The target is a protein from Martelella with an Rv2525c-like glycoside hydrolase-like domain, and this sequence may be just one domain of it: MYRIIDTPWDTTAYIPQLKSGGVETVIRYYNLEDSSSLPQKQFQPAEASALAAAGLTMAVVFEQTGGADGKIGDLDPANGSRDAAQALKLAAAIGQPHGSAIYFSVDYDYYESADLQTVESYFAAVSKALKGAYRLGVYGSGTVASAVVGAGHAELIWLAGSTGWSGTEQMLATDNWALFQSEMDITEPLAHDGNTASSAFPNFGQFTLGSGPVS

The starting binder is a nanobody, numbered sequentially here rather than by an antibody scheme: QVQLAESGGGLVQAGGSLRLSCAASGRVFSLILMGWFRQAPGKERDFVAGIRLSDGSTYYADSVKGRFTITRDNYKNTLYLQMDSLKPEDTAVYYCKGPDLDYETDIVDHVWGQGTLVTVSS

Here is the predicted structure of the unmutated complex.
């Protein structure tokens, strides 16, 4: 079992299995609202407390619509201010310490100039709304990550497991990324993805409760 | 632990060719991607070319596409960069790189060679 996992499902009931499997960090979601297909997606204070009590660290990613259902209109710049405001509200609710990271998801292979400009404008709006309270990360392809970081809006890169997406193999070859989804669609003990971390980023924005960011 | 050693650099006239080699030694089972980077004086280290070890897919920087070819000899654990139609702007120290996955920790360590100098004279 990977030491770093991401999942759209509540992990509370699985904490013993995750610990015995060697998991150290659980990446959970912020969003506007859950769907009927993912009714446990939003990270909740009780789950965060249970993870912290078990000695696991956490990281977070904002994603309302992902996978095959994602579209460029989800990343309209007006949505950046809305999404950041919601992420701040959820971060406060779980007690996420300032200085840790919030990642924002671009879960599609955007590579055309107009699409990249929209993504950059979305992240500019997110960055402005966060006001430096949290480190800003981007989840996505290497091309999207390069554009967002190159524009100065995000500082942490989480590469998507879809390595055929534009620029992703090139970015994976560098030491500029913090996290990479190395195995997707693992079913046990609950549905999750496995991640690897870069030694260049021993702090990828993970945290626990009550003592500040984990370095 | 993986170690990378480059060779094949030197002085060449513009329009000429060179072939760089990168020999991987030690425990070489966790490399997921290998590539070449270069650093000209006073510049950042730039990506040149990469090859994915699982399927042999290749990737090139726009500045070298059509002129440089990356290949790998799986039996010798050696990465090659064939550089044709060389230009003075290709002058740099060339580095071989491989992310080395520690399966037990899920941490990628970034392994670099020591570099080999390529000088292209006009």
């Amino acid at each position: 079992m990977y030491r770093i996992i991401d999942t759209p499902w509540d992990t509370t009931a699985y904490i013993p299995q995750l610990k015995s499997g060697g998991v150290e960090t659980v990446i959970r979601y912020y969003n506007l609202e859950d769907s009927s297909s993912l009714p446990q997606k939003q990270f909740q204070p009780a789950e965060a407390s249970a993870l912290a009590a078990a000695g696991l660290t956490m990281a977070v990613v904002f994603e309302q619509t992902g996978g095959a259902d994602g579209k460029i209109g989800d990343l309209d710049p007006a949505n950046g201010s809305r999404d950041a405001a919601q992420a701040l509200k959820l971060a406060a609710a779980i007690g996420q310490p300032h200085g840790s990271a919030i990642y924002f998801s671009v879960d599609y292979d955007y590579y055309e100039s107009a699409d990249l400009q929209t993504v950059e404008s979305y992240f500019a709006a997110v960055s402005k709304a966060l006001k430096g309270a949290y480190r800003l990360g981007v989840y996505g392809s290497g091309t999207v990550a390069s554009a967002v970081v190159g524009a100065g809006h995000a500082e942490l890169i989480w590469l998507a497991g879809s390595t055929g997406w534009s620029g992703t193999e090139q970015m994976l070859a560098t030491d500029n990324w913090a996290l990479f989804q190395s195995e997707m669609d693992i079913t046990e003990p609950l549905a999750h993805d496995g991640n690897t971390a870069s030694s260049a980023f021993p702090n990828f924005g993970q945290f626990t409760l009550g003592s500040g960011p984990v370095s | 632990q993986v170690q990378l050693a480059e060779s094949g650099g030197g002085l060449v006239q513009a329009g000429g060719s060179l072939r760089l080699s990168c020999a991987a030694s030690g425990r070489v089972f966790s490399l997921i991607l290998m590539g070449w980077f270069r650093q000209a004086p006073g510049k950042e280290r730039d990506f040149v070319a990469g090859i994915r070890l699982s399927d042999g897919s290749t990737y090139y920087a726009d500045s070298v596409k059509g002129r440089f070819t990356i290949t790998r000899d799986n039996y010798k654990n050696t990465l090659y960069l064939q550089m044709d139609s060389l230009k003075p702007e290709d002058t740099a120290v060339y580095y071989c790189k491989g992310p080395d996955l520690d399966y037990e920790t899920d941490i990628v360590d970034h392994v670099w060679g020591q570099g080999t100098l390529v000088t292209v004279s006009s």

The site on the target takes in a helical patch (Glu169, Gln170, Leu172, Ala173), strand residues (Phe180, Ser182 and Asn195 to Ser198), and nearby loops that include Met1 to Arg3, Thr163, Thr174, Asp175, Trp177, Ser199 and Ala200. All structures and all effects on binding are computed, not measured. Each round mutates the parent, the best design so far, and mutations are always in the nanobody. At the outset, the model cannot place the nanobody on the target with confidence.

Round 1 makes Lys97→Arg in CDR3, and the variant scores below the parent. The positive charge stays, on a bulkier and flatter group. Neither version has a reliable binding mode, so there are no contacts to explain the drop.

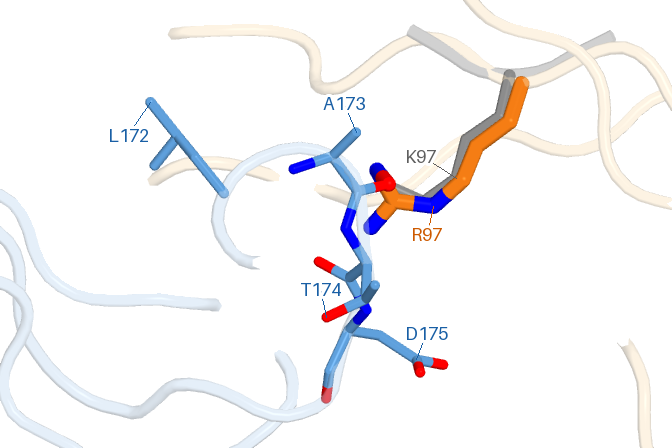
Lys97→Arg with target residues Leu172 to Asp175, showing the old side chain in gray, the new one in orange and the target in blue. Each close-up shows one of several predicted models, with close polar atoms joined by dashes; the text goes by what most predictions agree on, which may be fewer bonds.

Round 2 pairs Thr105→Glu with Ile107→Val, both in CDR3, and is predicted to bind more weakly. One mutation adds a negative charge and the other trims a hydrophobic side chain. The complex remains uncertain, and their effects cannot be separated.

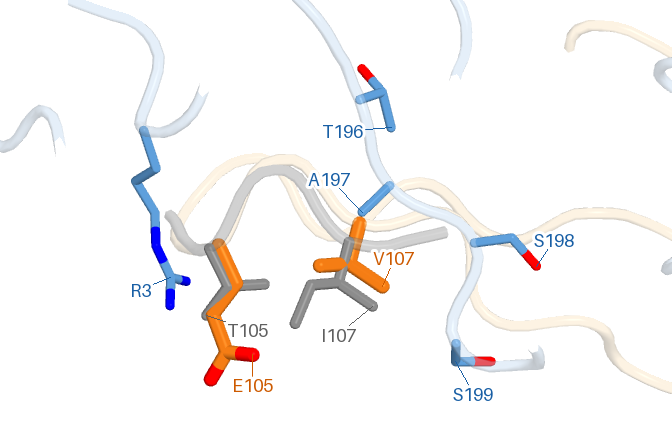
Thr105→Glu and Ile107→Val with target residues Arg3 and Thr196 to Ser199.

Thr105→Tyr, in round 3, is predicted to be deleterious. The aromatic ring offers far more surface than threonine, but no dependable interface emerges.

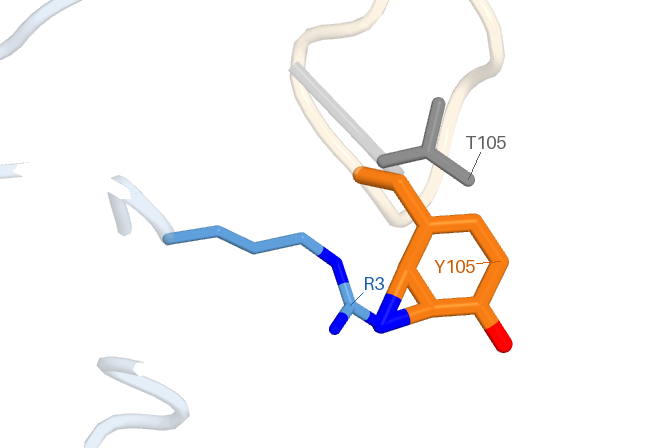
Thr105→Tyr with the target's Arg3.

Round 4 tries Val108→Leu, further along CDR3, and scores below the parent. Leucine is longer and lacks valine's branch next to the backbone, a feature that suits extended strands. With the placement still unresolved, it is unclear whether that matters.

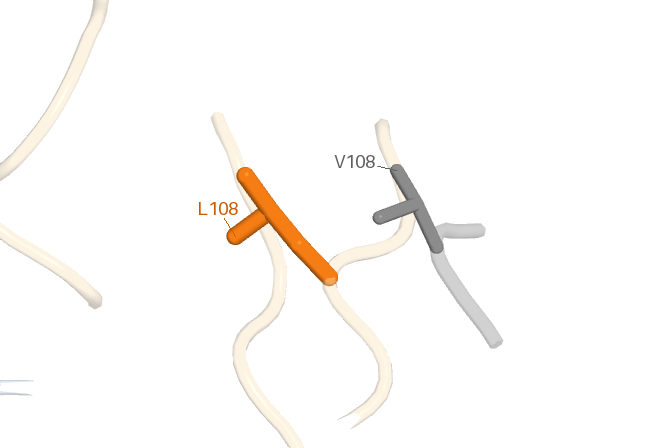
Val108→Leu, with the old binder laid onto the new pose and no target residue near enough to draw.

In round 5, Arg52→Ile in CDR2 is predicted to weaken binding. Replacing a long, charged side chain with a compact hydrophobic one leaves the docking unsettled. The starting sequence is still the parent.

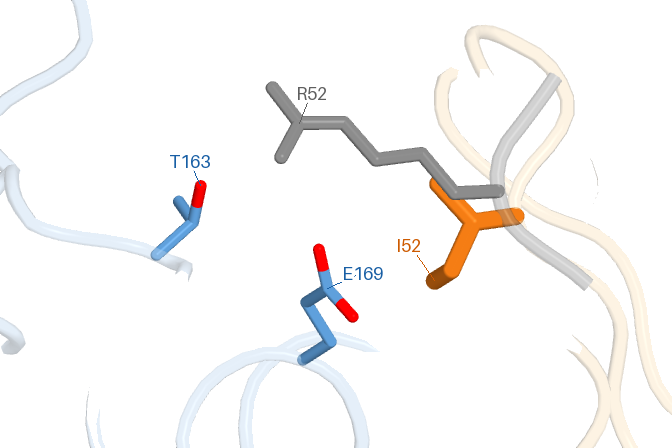
Arg52→Ile with target residues Thr163 and Glu169.

Round 6 combines Tyr59→Trp in CDR2 with Ile107→Leu in CDR3, and the pair is predicted to bind more tightly. A credible complex now appears. Trp59 lies against the target's Glu169 and Gln170 on the helical patch, while Leu107 rests on the target's Ala197 and Ser199.

A broad indole ring can cover the carbon stems of polar side chains like these, and leucine's more distant branch may fit the small alanine and serine better than isoleucine's does. Either mutation could be responsible, and both carry forward.

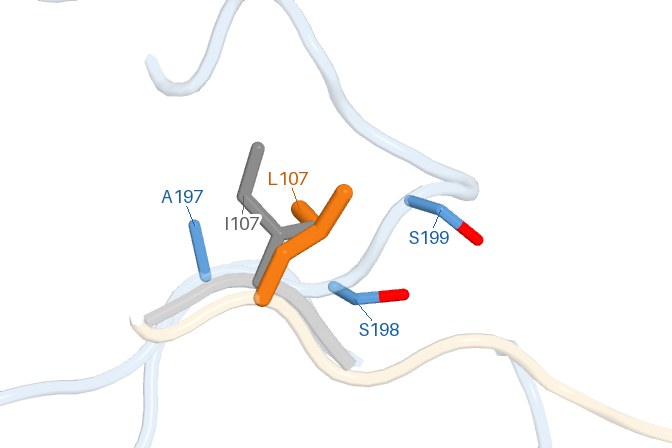
Ile107→Leu with target residues Ala197, Ser198 and Ser199.

Round 7 brings Phe29→Ser and Leu33→Pro to CDR1, and scores above the parent. Position 29 has no persistent contact with the target in either form. Leu33 sat against the target's Leu172 and Ala173, and Pro33 keeps both while also reaching Glu169.

The neighbors shift too. The nanobody's Leu31 now meets the target's Phe180 and Ser182, and its Ile32 picks up Leu172. Meanwhile, framework residue Phe37 leaves the target's Ala173 and Thr174, and Phe47 leaves Gln170. Proline restricts the backbone and serine removes a bulky ring, so either might reshape CDR1 to present its hydrophobic residues better. This variant becomes the parent.

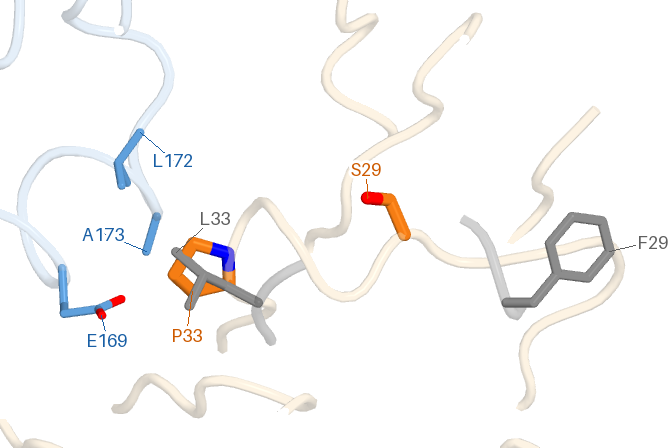
Leu33→Pro and Phe29→Ser with target residues Glu169, Leu172 and Ala173.

Round 8, Asp106→Phe with Asp109→Ser in CDR3, is predicted to be strongly deleterious. In the parent, Asp106 lies against the target's Tyr2, hydrogen bonds to the backbone of Arg3, and pairs its own backbone with that of Ala197. Asp109 hydrogen bonds to the target's Ser199. The variant has no well-defined binding mode. Phenylalanine cannot stand in for a carboxylate as a hydrogen-bond acceptor, and serine has less reach, so either could loosen CDR3.

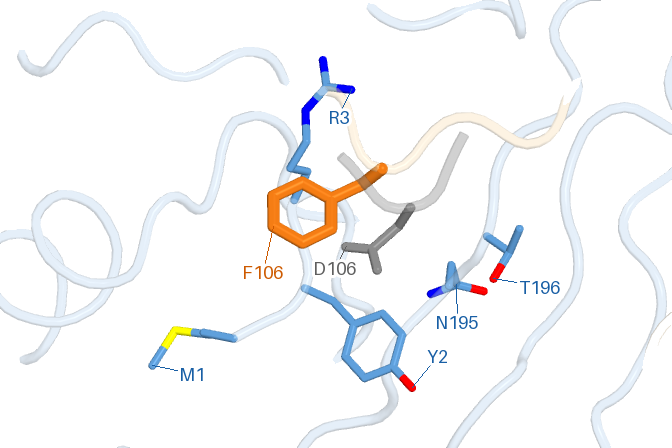
Asp106→Phe, laid onto the parent's pose, with target residues Met1 to Arg3, Asn195 and Thr196.

Trp59→Leu and Asp109→Ala come together in round 9, which scores far below the parent. Leucine offers much less surface than the ring that covered the target's Glu169 and Gln170, and alanine has no side-chain group to bond with Ser199. The model loses confidence in the complex, perhaps because two separate footholds are disturbed at once.

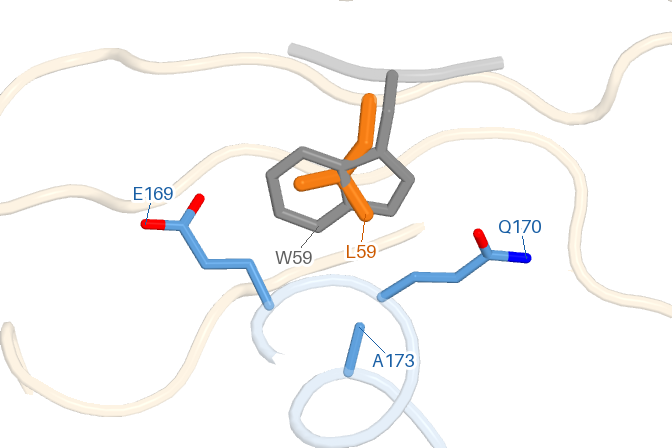
Trp59→Leu with target residues Glu169, Gln170 and Ala173.

Round 10 makes Pro33→Asp and Trp59→Tyr, and predicted binding is much weaker. Both parent residues lean on the target's helix, Pro33 on Glu169, Leu172 and Ala173, and Trp59 on Glu169 and Gln170. No reliable placement survives. Aspartate would put a negative charge beside a glutamate and a nonpolar patch, which is a plausible cause. The return to tyrosine may also cost something, but this pair cannot show it.

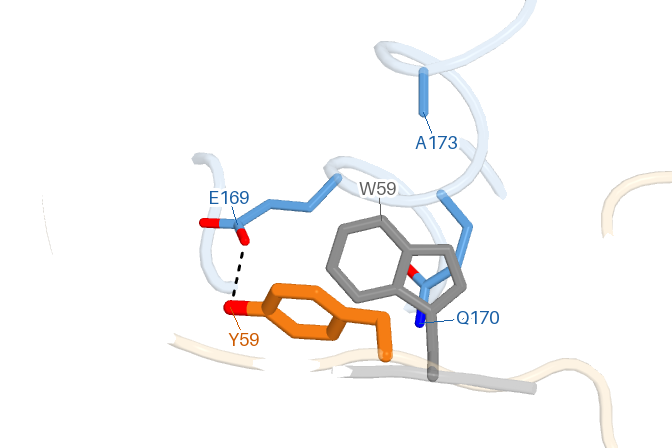
Trp59→Tyr with target residues Glu169, Gln170 and Ala173.

In round 11, Arg52→Leu with Thr105→Glu is predicted to bind far more weakly. The parent's Arg52 lies along the target's Glu169 and forms a salt bridge with it, and Thr105 touches the target's Arg3. The variant cannot be docked with confidence. Leucine cannot make that salt bridge, whereas a glutamate near Arg3 looks chemically reasonable. Suspicion falls on the lost arginine, especially as replacing it alone was unfavorable in round 5.

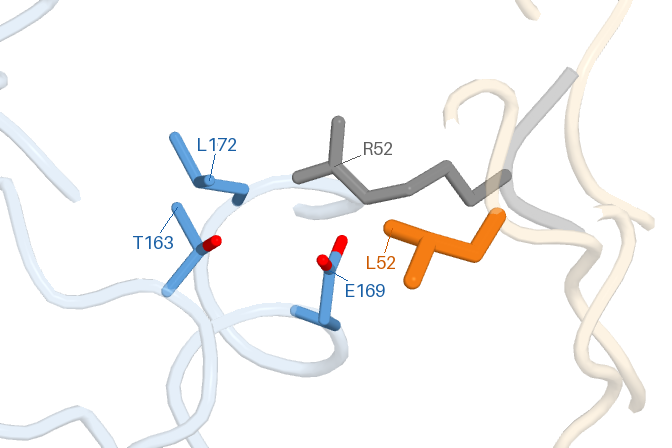
Arg52→Leu, laid onto the parent's pose, with target residues Thr163, Glu169 and Leu172.

Round 12 shortens two CDR1 side chains, Leu31→Gly and Ile32→Val, and scores well below the parent. Leu31 had covered the target's Phe180 and Ser182, and Ile32 had nestled among Leu172, Trp177 and Phe180, the most hydrophobic part of the site. The complex becomes uncertain. The smaller residues probably leave this patch underfilled, and glycine may also make the loop floppier.

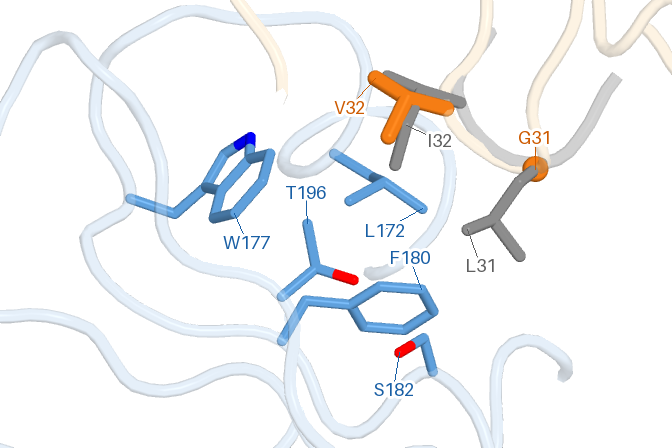
Leu31→Gly and Ile32→Val with target residues Leu172, Trp177, Phe180, Ser182 and Thr196.

For round 13 the mutations are Leu101→Phe and Leu107→Ala in CDR3, with a large predicted loss of binding. Leu101 only grazed the target's Thr196, while Leu107 stretched across Ala197, Ser198 and Ser199. No convincing complex remains. Alanine would give up most of that cover, although the larger ring at 101 could also crowd the loop.

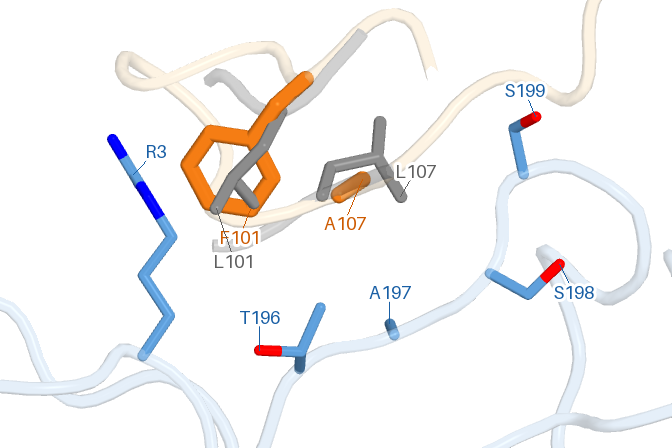
Leu101→Phe and Leu107→Ala with target residues Arg3 and Thr196 to Ser199.

Round 14 makes Asp55→Ser in CDR2 and is predicted to bind much more tightly. Neither residue holds a lasting contact with the target, and the new contact is elsewhere, between the nanobody's Leu31 and the target's Thr196. That hardly explains so large a gain. Serine may let CDR2 settle into a better shape, or removing a negative charge may ease the approach to a surface bearing Glu169. Ser55 joins the parent.

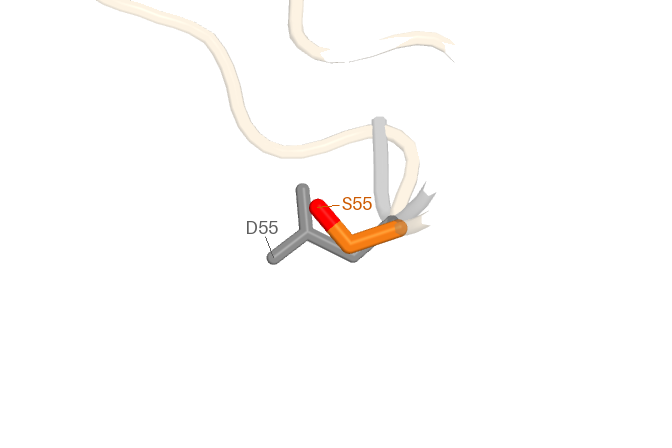
Asp55→Ser, with no target residue near enough to draw.

Round 15 enlarges two side chains, Ile32→Trp in CDR1 and Asp109→Glu in CDR3, and scores far below the parent. Locally, both seem to fit. Trp32 keeps isoleucine's contacts with the target's Leu172, Trp177 and Phe180 and adds Thr196. Glu109 keeps the hydrogen bond to Ser199 and also presses against that residue.

Next door, however, the nanobody's Leu31 loses its hold on Phe180, Ser182 and Thr196. The tryptophan may be displacing its neighbor, though the longer acid at 109 could share the blame. New contacts at a mutated position can come at a cost to the rest of the loop.

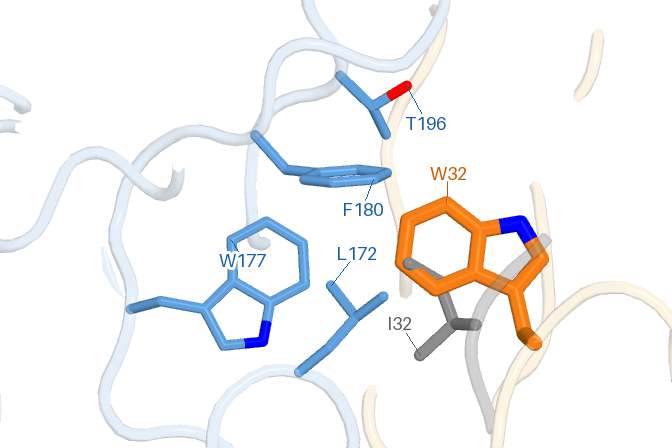
Ile32→Trp with target residues Leu172, Trp177, Phe180 and Thr196.

Round 16 couples Met34→Leu in CDR1 with Thr105→Glu in CDR3, and is predicted to be beneficial. Met34 had no stable target contact, and Leu34 just brushes Ala173. Thr105 had rested on the target's Arg3, whereas Glu105 uses its backbone to hydrogen bond with Thr196.

The new glutamate does not itself pair with Arg3. Instead, the nanobody's Asp102 and Asp106 form salt bridges to that arginine, Asp106 also packs against it, and Glu104 gives up a backbone hydrogen bond to it. CDR3 appears to have rearranged around the positive charge. Glu105 was also present in two variants that scored below their parents, so any benefit may depend on context or come from Leu34. Both mutations are kept.

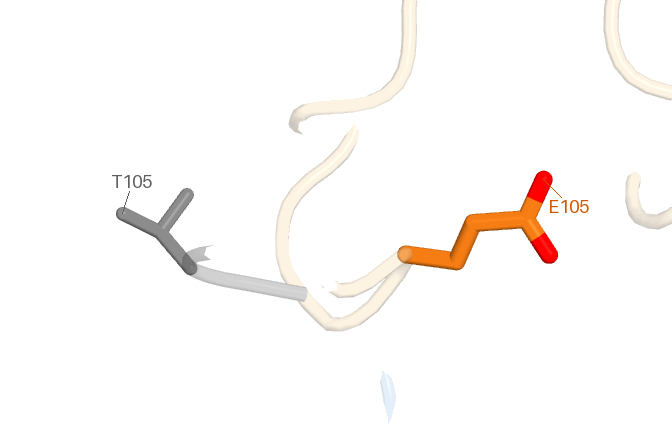
Thr105→Glu, with the old binder laid onto the new pose and no target residue near enough to draw.

Lys97→Thr and Asp102→Ser, both in CDR3, make up round 17 and are predicted to weaken binding sharply. Lys97 had run along the target's Ala173, Thr174 and Asp175, hydrogen bonding to the backbone of Ala173, and Asp102 had its salt bridge to Arg3. The variant lacks a reliable binding mode. Threonine probably cannot span the same distance, and serine has no charge to offer the arginine.

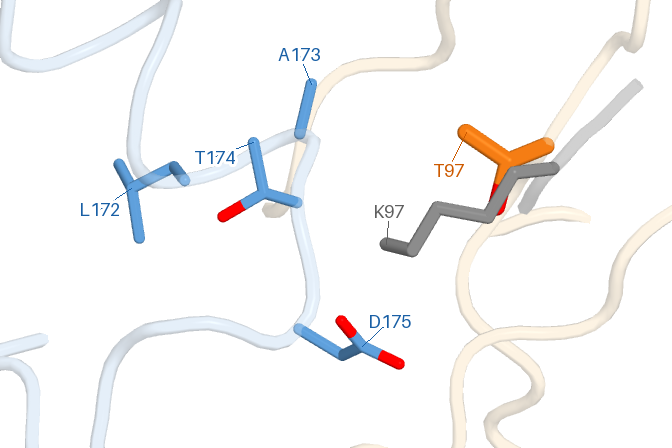
Lys97→Thr with target residues Leu172 to Asp175.

Round 18 makes Leu31→Ile and Leu34→Asp in CDR1, and lands far below the parent in predicted binding. In this parent, Leu31 rests on the target's Ser182 and Leu34 barely reaches Ala173. The model can no longer place the variant confidently, which such light contacts do little to explain. Position 34 usually points into a nanobody's core, where a charge would be costly, though the altered branching at 31 may contribute.

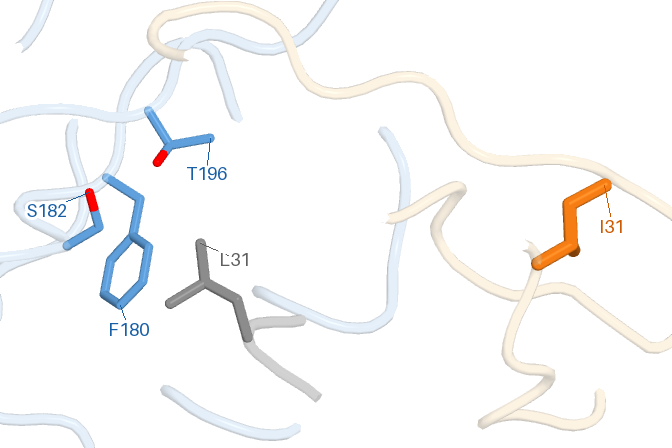
Leu31→Ile, laid onto the parent's pose, with target residues Phe180, Ser182 and Thr196.

The best design overall comes from round 16. It carries Phe29→Ser, Leu33→Pro, Met34→Leu, Asp55→Ser, Tyr59→Trp, Thr105→Glu and Ile107→Leu, scores far above the start, and has a confidently predicted interface.

Its sequence is: QVQLAESGGGLVQAGGSLRLSCAASGRVSSLIPLGWFRQAPGKERDFVAGIRLSSGSTWYADSVKGRFTITRDNYKNTLYLQMDSLKPEDTAVYYCKGPDLDYEEDLVDHVWGQGTLVTVSS

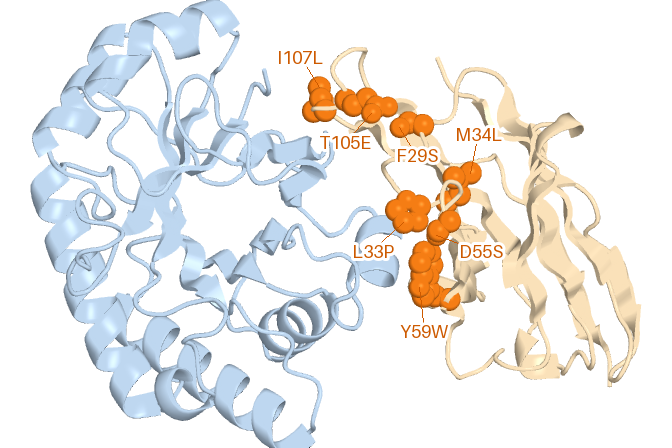
The final complex, with the target in pale blue, the binder in pale orange and the side chains that differ from the start as orange spheres.

So what do the predictions favor against this target? On the target's helix, they favor a positive Arg52 paired with Glu169, a broad Trp59 over Glu169 and Gln170, and a compact Pro33 against Leu172. Lys97 reaches the backbone of the target's Ala173, and in the final model the framework's Phe37 and Phe47 again touch Thr174 and Gln170. The target's hydrophobic patch of Leu172, Trp177 and Phe180 suits a medium-sized aliphatic residue like Ile32, with Leu31 alongside on Ser182.

CDR3 supplies both charge and backbone pairing. Asp102 and Asp106 engage the target's Arg3, while the backbones of Glu105, Asp106 and Val108 bond along Thr196 to Ser199. Leu107 and Val108 add nonpolar cover. Asp109, His110 and the framework's Trp112 hydrogen bond to the target's Ser199, Ser198 and Asp175, respectively. Away from direct contact, serine is strongly preferred to aspartate at 55, the only gain traced to a single mutation.

The predictions argue against removing the charges at 52, 97, 102 or 106, changing Asp109, shrinking the side chains at 31, 59 or 107, resizing Ile32, or placing an acid at 33 or 34. Most of these warnings come from paired mutations, so they are firmer for the combinations than for any one residue.